# Minibinder mutations at the C2 domain of human Aida

This site asks a binder to handle mixed chemistry: a stretch crowded with lysine and arginine lies beside aspartates and a few nonpolar side chains. It belongs to the C2 Aida-type domain of human Axin interactor, dorsalization-associated protein. All structures and outcomes here were computed, and none was checked by experiment.

Target: LPRLPSEPGMTLLTIRIEKIGLKDAGQCIDPYITVSVKDLNGIDLTPVQDTPVASRKEDTYVHFNVDIELQKHVEKLTKGAAIFFEFKHYKPKKRFTSTKCFAFMEMDEIKPGPIVIELYKKPTDFKRKKLQLLTKKPLYLHLHQTLH

Starting minibinder, 94 residues: MSLEEALARIVAILRAARRSIEPFKEDSEDNYKQRQIFRALSPADRLKVIRILRYWFEGDDDDDDESSGATPEEEALFRRAFRRFIARLEREAQ

Folding the sequences together gives this model.
Amino acid sequence: LPRLPSEPGMTLLTIRIEKIGLKDAGQCIDPYITVSVKDLNGIDLTPVQDTPVASRKEDTYVHFNVDIELQKHVEKLTKGAAIFFEFKHYKPKKRFTSTKCFAFMEMDEIKPGPIVIELYKKPTDFKRKKLQLLTKKPLYLHLHQTLH
Amino acid sequence: MSLEEALARIVAILRAARRSIEPFKEDSEDNYKQRQIFRALSPADRLKVIRILRYWFEGDDDDDDESSGATPEEEALFRRAFRRFIARLEREAQ
Repeated sequence: LPRLPSEPGMTLLTIRIEKIGLKDAGQCIDPYITVSVKDLNGIDLTPVQDTPVASRKEDTYVHFNVDIELQKHVEKLTKGAAIFFEFKHYKPKKRFTSTKCFAFMEMDEIKPGPIVIELYKKPTDFKRKKLQLLTKKPLYLHLHQTLH
Repeated sequence: MSLEEALARIVAILRAARRSIEPFKEDSEDNYKQRQIFRALSPADRLKVIRILRYWFEGDDDDDDESSGATPEEEALFRRAFRRFIARLEREAQ
């Protein structure tokens, strides 16, 4: 989605989704990331956004290098809000596309520059109460944040 | 035909068939199309396709607990059809 208009005293966030580290990343079919902004109760604060399907895959990385524009000024996010990233791909055994893993970024992690975020096992826990790490390996979601 | 092109065409067949066993059902059009794709590959790429298909359909993936809506009987039929199909590809790769 397009960037919102600038407002004096308000901050806009652009998240560049660089890449995601996964065991057997090259075997993911038509991978993409769903980005949502949830309040503490798991209710959407902004429209959900999907990345394009990634075309560049390696053994352990799927590369996106796409920008996601947060559809609300940072200051207008409610306390306890978080930005969720759900990695999805087509699953031949199941014959449908669904989530493989997810990550999230809480409001205190919004700051300019690169960040890596741990990956958690599905199903996506928008309330963040029963989190289970996907892997013990150093495989993360790689983002770059820009504030405007 | 490149491996990437072959896999893309196989995935398209799988998607179009939804939950049907047609992709692996003996003497089906989908079975025939996949075998023609397979025959167009180098010997090395044929082995890679076999490994990839086994990974997709026989792997220990966390997705096993995700509901597909298939009954246990339907899943068993699918597994048998897949095993017969992959065994045929293995014979053709020798």

Each trial mutated the working design, meaning the best binder so far, and was compared with it. Residues are the binder's unless marked as the target's.

## Trial 1: V11→Y, R15→M, F78→E

In helix 1, V11 lay against target I29 and Y90, and R15 touched that tyrosine while salt-bridging target D30. F78 in helix 4 met target R95. Predicted binding was greatly reduced, and no reliable complex emerged. Crowding at 11 or the lost charge at 15 could have contributed.

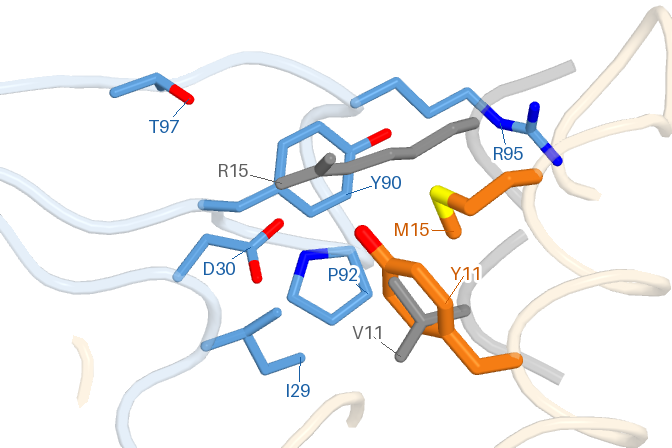
R15→M and V11→Y near target I29, D30, Y90, P92 and R95, with old side chains gray, new ones orange and target residues blue. Each close-up shows one of several predicted models, with close polar atoms joined by dashes; only those that persist from model to model count as bonds in the text.

## Trial 2: Y55→Q, F57→Q

In helix 3, Y55 hydrogen-bonded to target D24 and touched target Q27, while F57 rested on target P92 and K93. The modelled interface deteriorated severely, leaving the binder's placement uncertain. Flexible glutamines probably could not replace the broad surfaces of the rings.

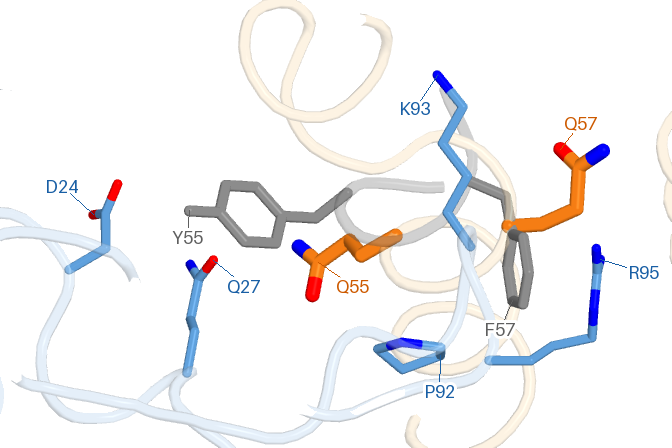
Y55→Q and F57→Q with target D24, Q27, P92, K93 and R95.

## Trial 3: L14→N, R18→P, F57→Y

L14 in helix 1 only grazed target Y90 and P92, loop residue R18 brushed target R95, and F57 covered target P92 and K93. Predicted affinity was much higher, and this became the working design.

In a shifted pose, N14 hydrogen-bonded to target Y90 and the backbone of target P92, and made a backbone hydrogen bond with target R95, as did A17. D61 paired with target K100, while P18 and Y57 kept their predecessors' contacts. Asparagine's bonding is an appealing explanation, though no mutation was tested alone.

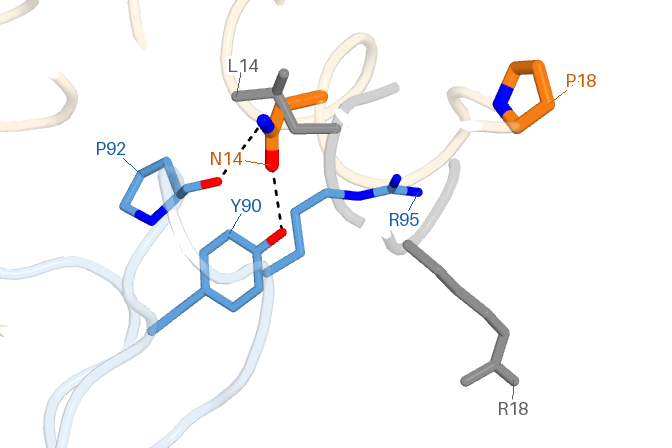
L14→N and R18→P with target Y90, P92 and R95.

## Trial 4: R15→V, D62→W, D64→Y

R15 paired with target D30. In the binder's acidic loop, D62 touched target K91 and K94, and D64 skimmed target K122. The combination was predicted to be very damaging. W62 reached target L22, K100, C101 and L134 as the pose moved, but the bridge to target D30 vanished, along with N14's bonds to target Y90 and P92. The new packing apparently could not compensate.

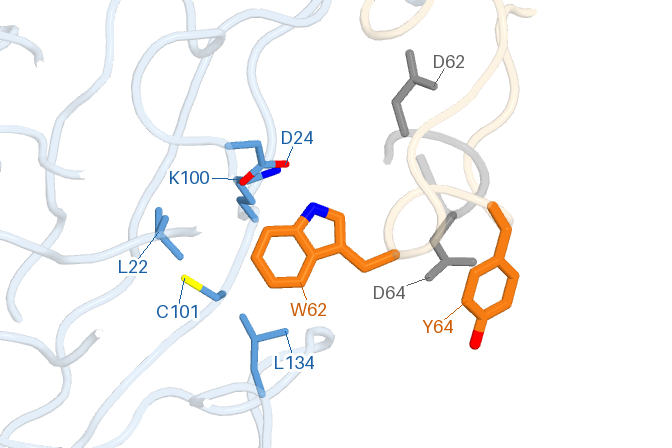
D62→W and D64→Y with target L22, D24, K100, C101 and L134, the old binder overlaid on the new pose.

## Trial 5: S20→R

S20, in the loop after helix 1, had marginal contact with target K93 and R95. The modelled interface improved slightly, and the mutation was kept. R20 hydrogen-bonded to the backbone of target K93 and lay along target R95, perhaps owing to its longer reach.

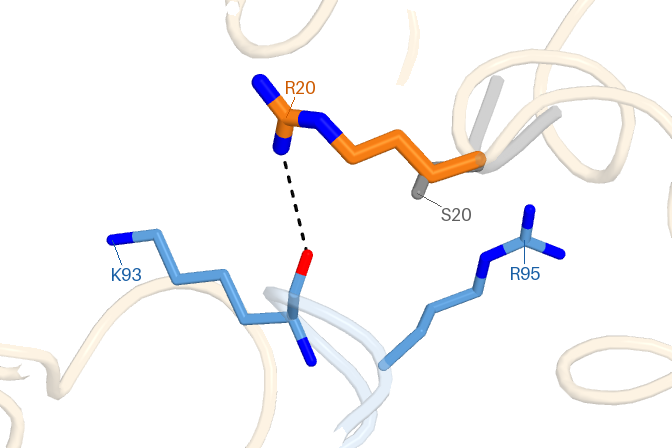
S20→R with target K93 and R95.

## Trial 6: N14→D, Y57→F

N14 bonded to target Y90, P92 and R95, and Y57 sat against target P92 and K93. Predicted affinity was far lower. F57 packed similarly, but D14 lost the bond to the backbone of target P92. Aspartate cannot donate a hydrogen bond to a carbonyl as asparagine can, a plausible cause, although losing the hydroxyl at 57 may also have mattered.

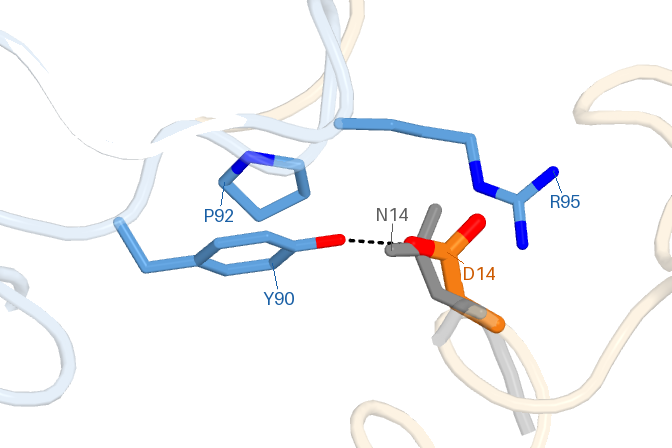
N14→D with target Y90, P92 and R95.

## Trial 7: P23→L, Q34→L

Neither loop residue P23 nor Q34 in helix 2 had a lasting target contact. Predicted binding was essentially unchanged, and the working design stayed. The leucines did not engage the target either, which probably explains the indifference.

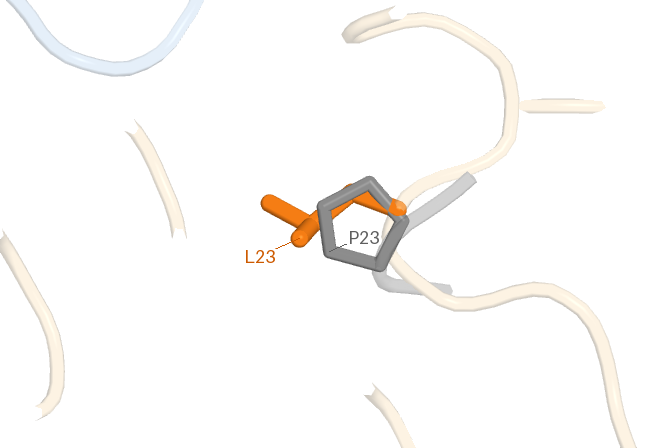
P23→L, with no target residue near enough to draw.

## Trial 8: R15→K, R20→T

R15 contacted target D30 and Y90, and R20 contacted target K93 and R95. This pair was predicted to be advantageous and was carried forward.

K15 preserved both the salt bridge and the packing. T20 kept the bond to the backbone of target K93 and now nestled against that residue, as did F78, while P18 gained a backbone bond to target R95. Removing an arginine from beside a basic patch may have helped, but the two effects were not separated.

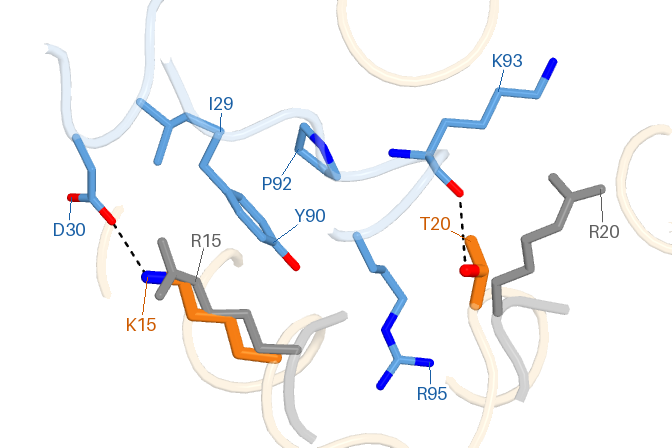
R15→K and R20→T with target I29, D30, Y90, P92, K93 and R95.

## Trial 9: Y55→G, W56→L

Y55 hydrogen-bonded to target D24 and K100. Its helix 3 neighbour W56 bonded to the backbone of target Q27 and covered target I29 and P92. Predicted binding fell sharply, with no dependable docking arrangement. Both rings and their hydrogen-bonding groups were gone, and glycine may also have loosened the helix.

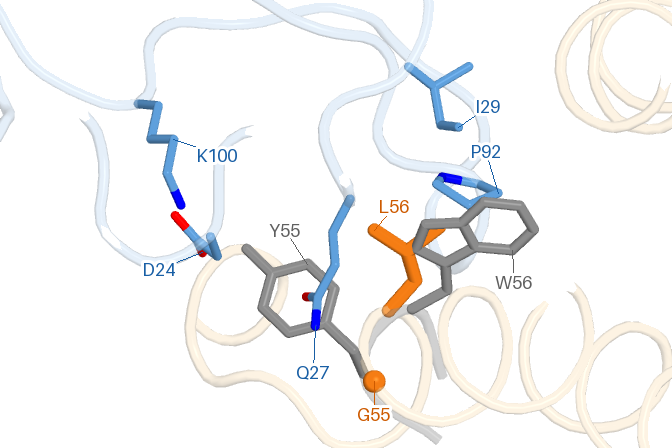
Y55→G and W56→L with target D24, Q27, I29, P92 and K100.

## Trial 10: A17→E

Loop residue A17 made a backbone hydrogen bond with target R95. The modelled interface deteriorated slightly. E17 formed a salt bridge with that arginine instead, but P18 lost its bond to it and T20 let go of target K93. The charge pair seemingly cost more than it supplied.

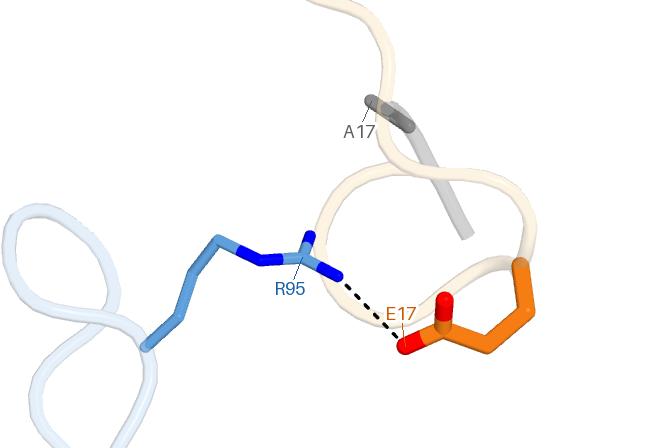
A17→E with target R95, the old binder overlaid on the new pose.

## Trial 11: K15→W

K15 paired with target D30 and leaned on target Y90. This mutation alone was predicted to be severely damaging, and the binder could not be placed with confidence. Tryptophan likely hurt by removing the charge, adding rigid bulk, or both.

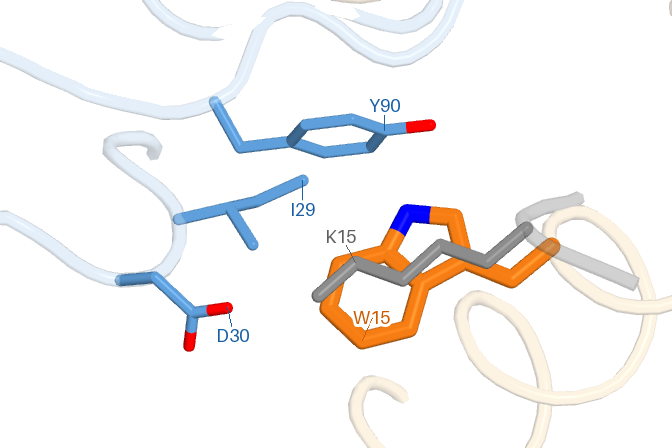
K15→W with target I29, D30 and Y90.

## Trial 12: P18→D, R19→W, E66→A

Among these loop residues, P18 had a backbone bond to target R95, which R19 scarcely reached. E66 salt-bridged target K122 and made a backbone bond with target K94. Predicted affinity dropped a long way. D18 and W19 kept the old contacts, whereas A66 disengaged. That makes losing E66 a reasonable suspect, even though D63 and D64 found new salt bridges.

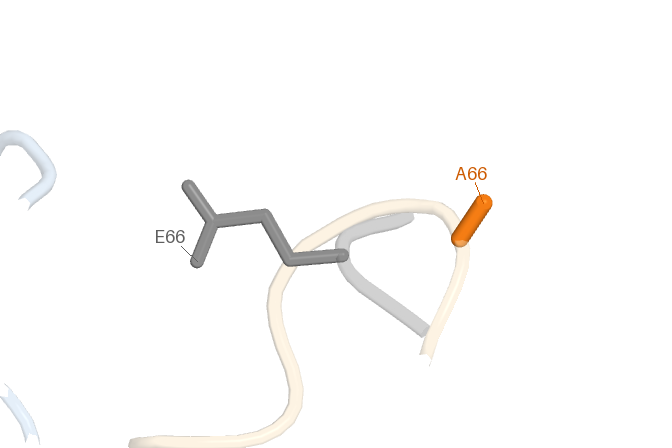
E66→A, the old binder overlaid on the new pose, with no target residue near enough to draw.

## Trial 13: V11→P

V11 rested against target I29 and Y90. Predicted binding was greatly reduced, and no credible pose remained. Proline lacks the backbone NH that a helix uses for hydrogen bonding, so it probably distorted helix 1.

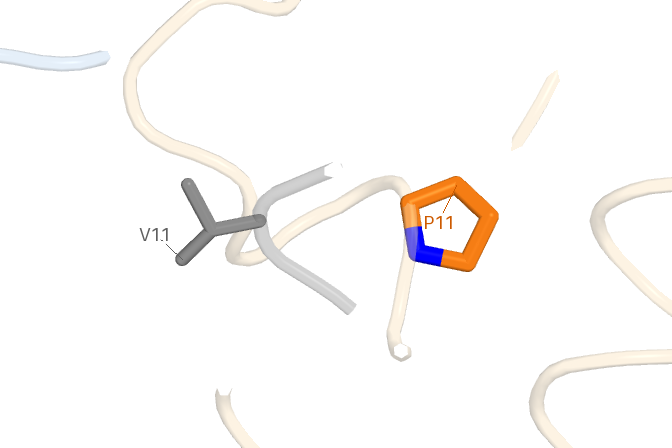
V11→P, the old binder overlaid on the new pose, with no target residue in drawing range.

## Trial 14: K15→R, T20→R, D61→E

K15 contacted target D30 and Y90, T20 held target K93, and loop residue D61 lightly touched target K100 and K122. Predicted affinity was slightly lower. E61 gained salt bridges to target K91 and K100 and a hydrogen bond to target H89, but the P18 and F78 contacts from trial 8 disappeared. Restoring both arginines may have outweighed any benefit from E61.

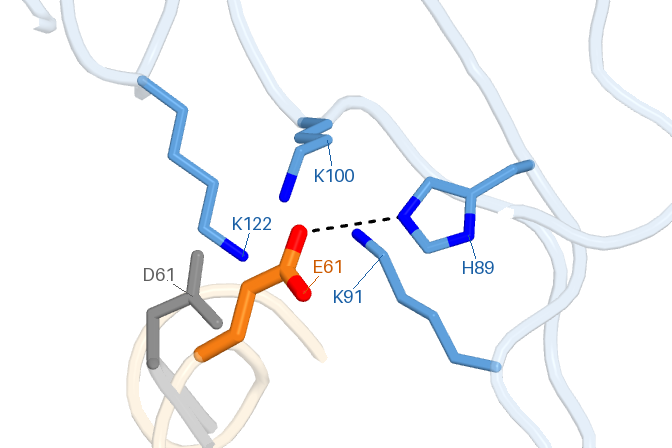
D61→E with target H89, K91, K100 and K122.

## Trial 15: S67→Q

Loop residue S67 had no persistent partner on the target. The mutation was predicted to be tolerated, with no real change, and was not kept. Q67 found no partner either, so this side chain probably mattered little.

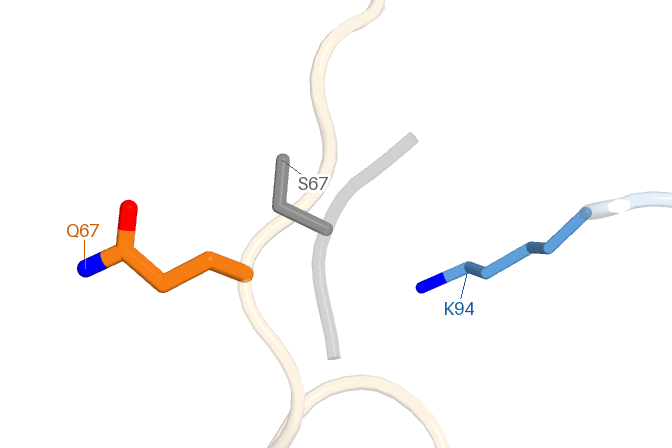
S67→Q with target K94.

## Trial 16: K15→Y, E66→Q

K15 and E66 formed salt bridges with target D30 and K122, respectively. The modelled interface deteriorated greatly. Y15 still touched target Y90 and Q66 met target F96, but both bridges were lost, as were N14's bonds to target Y90 and P92. Neutral packing appeared to be a poor substitute for these charge pairs.

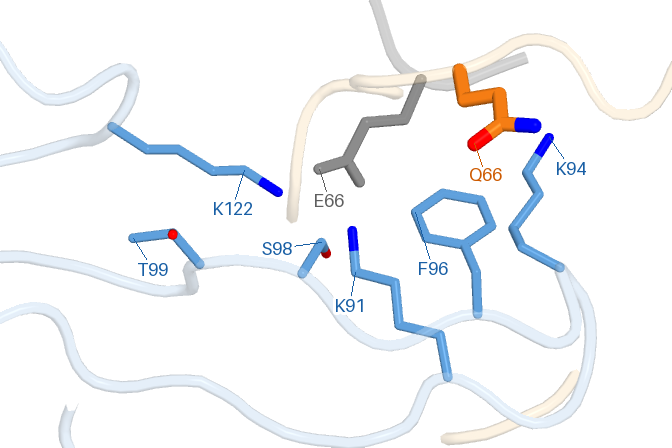
E66→Q with target K91, K94, F96, S98, T99 and K122.

## Trial 17: N14→A, R19→S, W56→F

N14 bonded to target Y90, P92 and R95, R19 grazed target R95, and W56 contacted target Q27, I29 and P92. Predicted binding was reduced. A14 kept only the backbone bond to target R95, and S19 stayed peripheral. F56 retained packing but lost the bond to the backbone of target Q27. The missing side-chain hydrogen bonds were the likely cost.

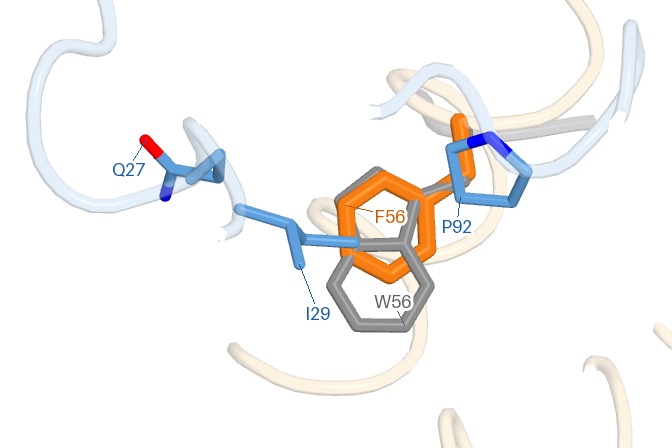
W56→F with target Q27, I29 and P92.

## Trial 18: R19→D

R19 made only glancing contact with target R95. Reversing its charge left predicted affinity about the same, and the working design was retained. D19 remained just as marginal, presumably too loosely engaged for the opposite charge to pay off.

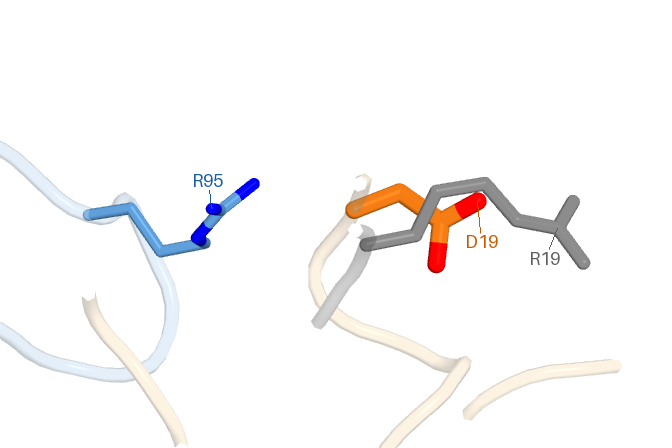
R19→D with target R95.

## The resulting design

The best design overall came from trial 8 and differed from the start by L14→N, R15→K, R18→P, S20→T and F57→Y. Its predicted binding was far better than the start's, with moderate confidence in the modelled interface.

Final sequence: MSLEEALARIVAINKAAPRTIEPFKEDSEDNYKQRQIFRALSPADRLKVIRILRYWYEGDDDDDDESSGATPEEEALFRRAFRRFIARLEREAQ

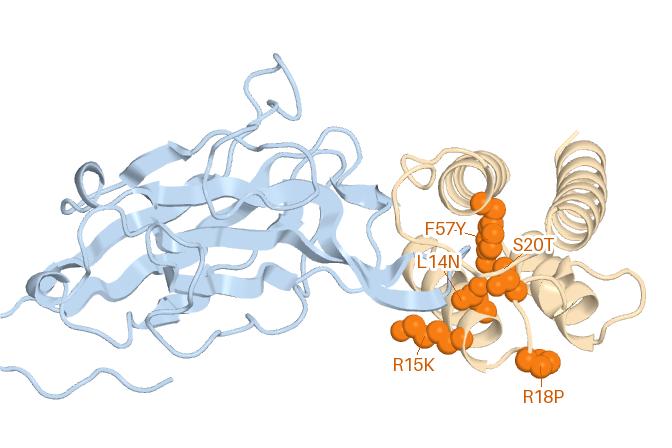
The whole final complex, with the target pale blue, the binder pale orange and side chains that differ from the start as orange spheres.

## What this target wants from a binder

On helix 1, the predictions favor a compact nonpolar residue at 11 against target I29 and Y90, asparagine at 14 to bond with target Y90 and the backbone of target P92, and a positive charge at 15 for target D30. Lysine at 15 did best in company with threonine at 20, whose loop held target K93 and R95 through hydrogen bonds involving backbone atoms.

On helix 3, they favor aromatics that can also hydrogen-bond: Y55 at target D24 and K100, and W56 at target Q27, I29 and P92. Y57 adds a ring against target P92 and K93, though its hydroxyl was never tested alone. An acid at 66 facing target K122 also looks useful, on evidence from combined mutations only.

The models argue against proline at 11, uncharged residues at 15, giving up the amide at 14 and stripping rings from helix 3. Positions 19, 23, 34 and 67 accepted substitutions without predicted gain, and new salt bridges brought no net benefit in variants that gave up the established hydrogen bonds around target K93 and R95.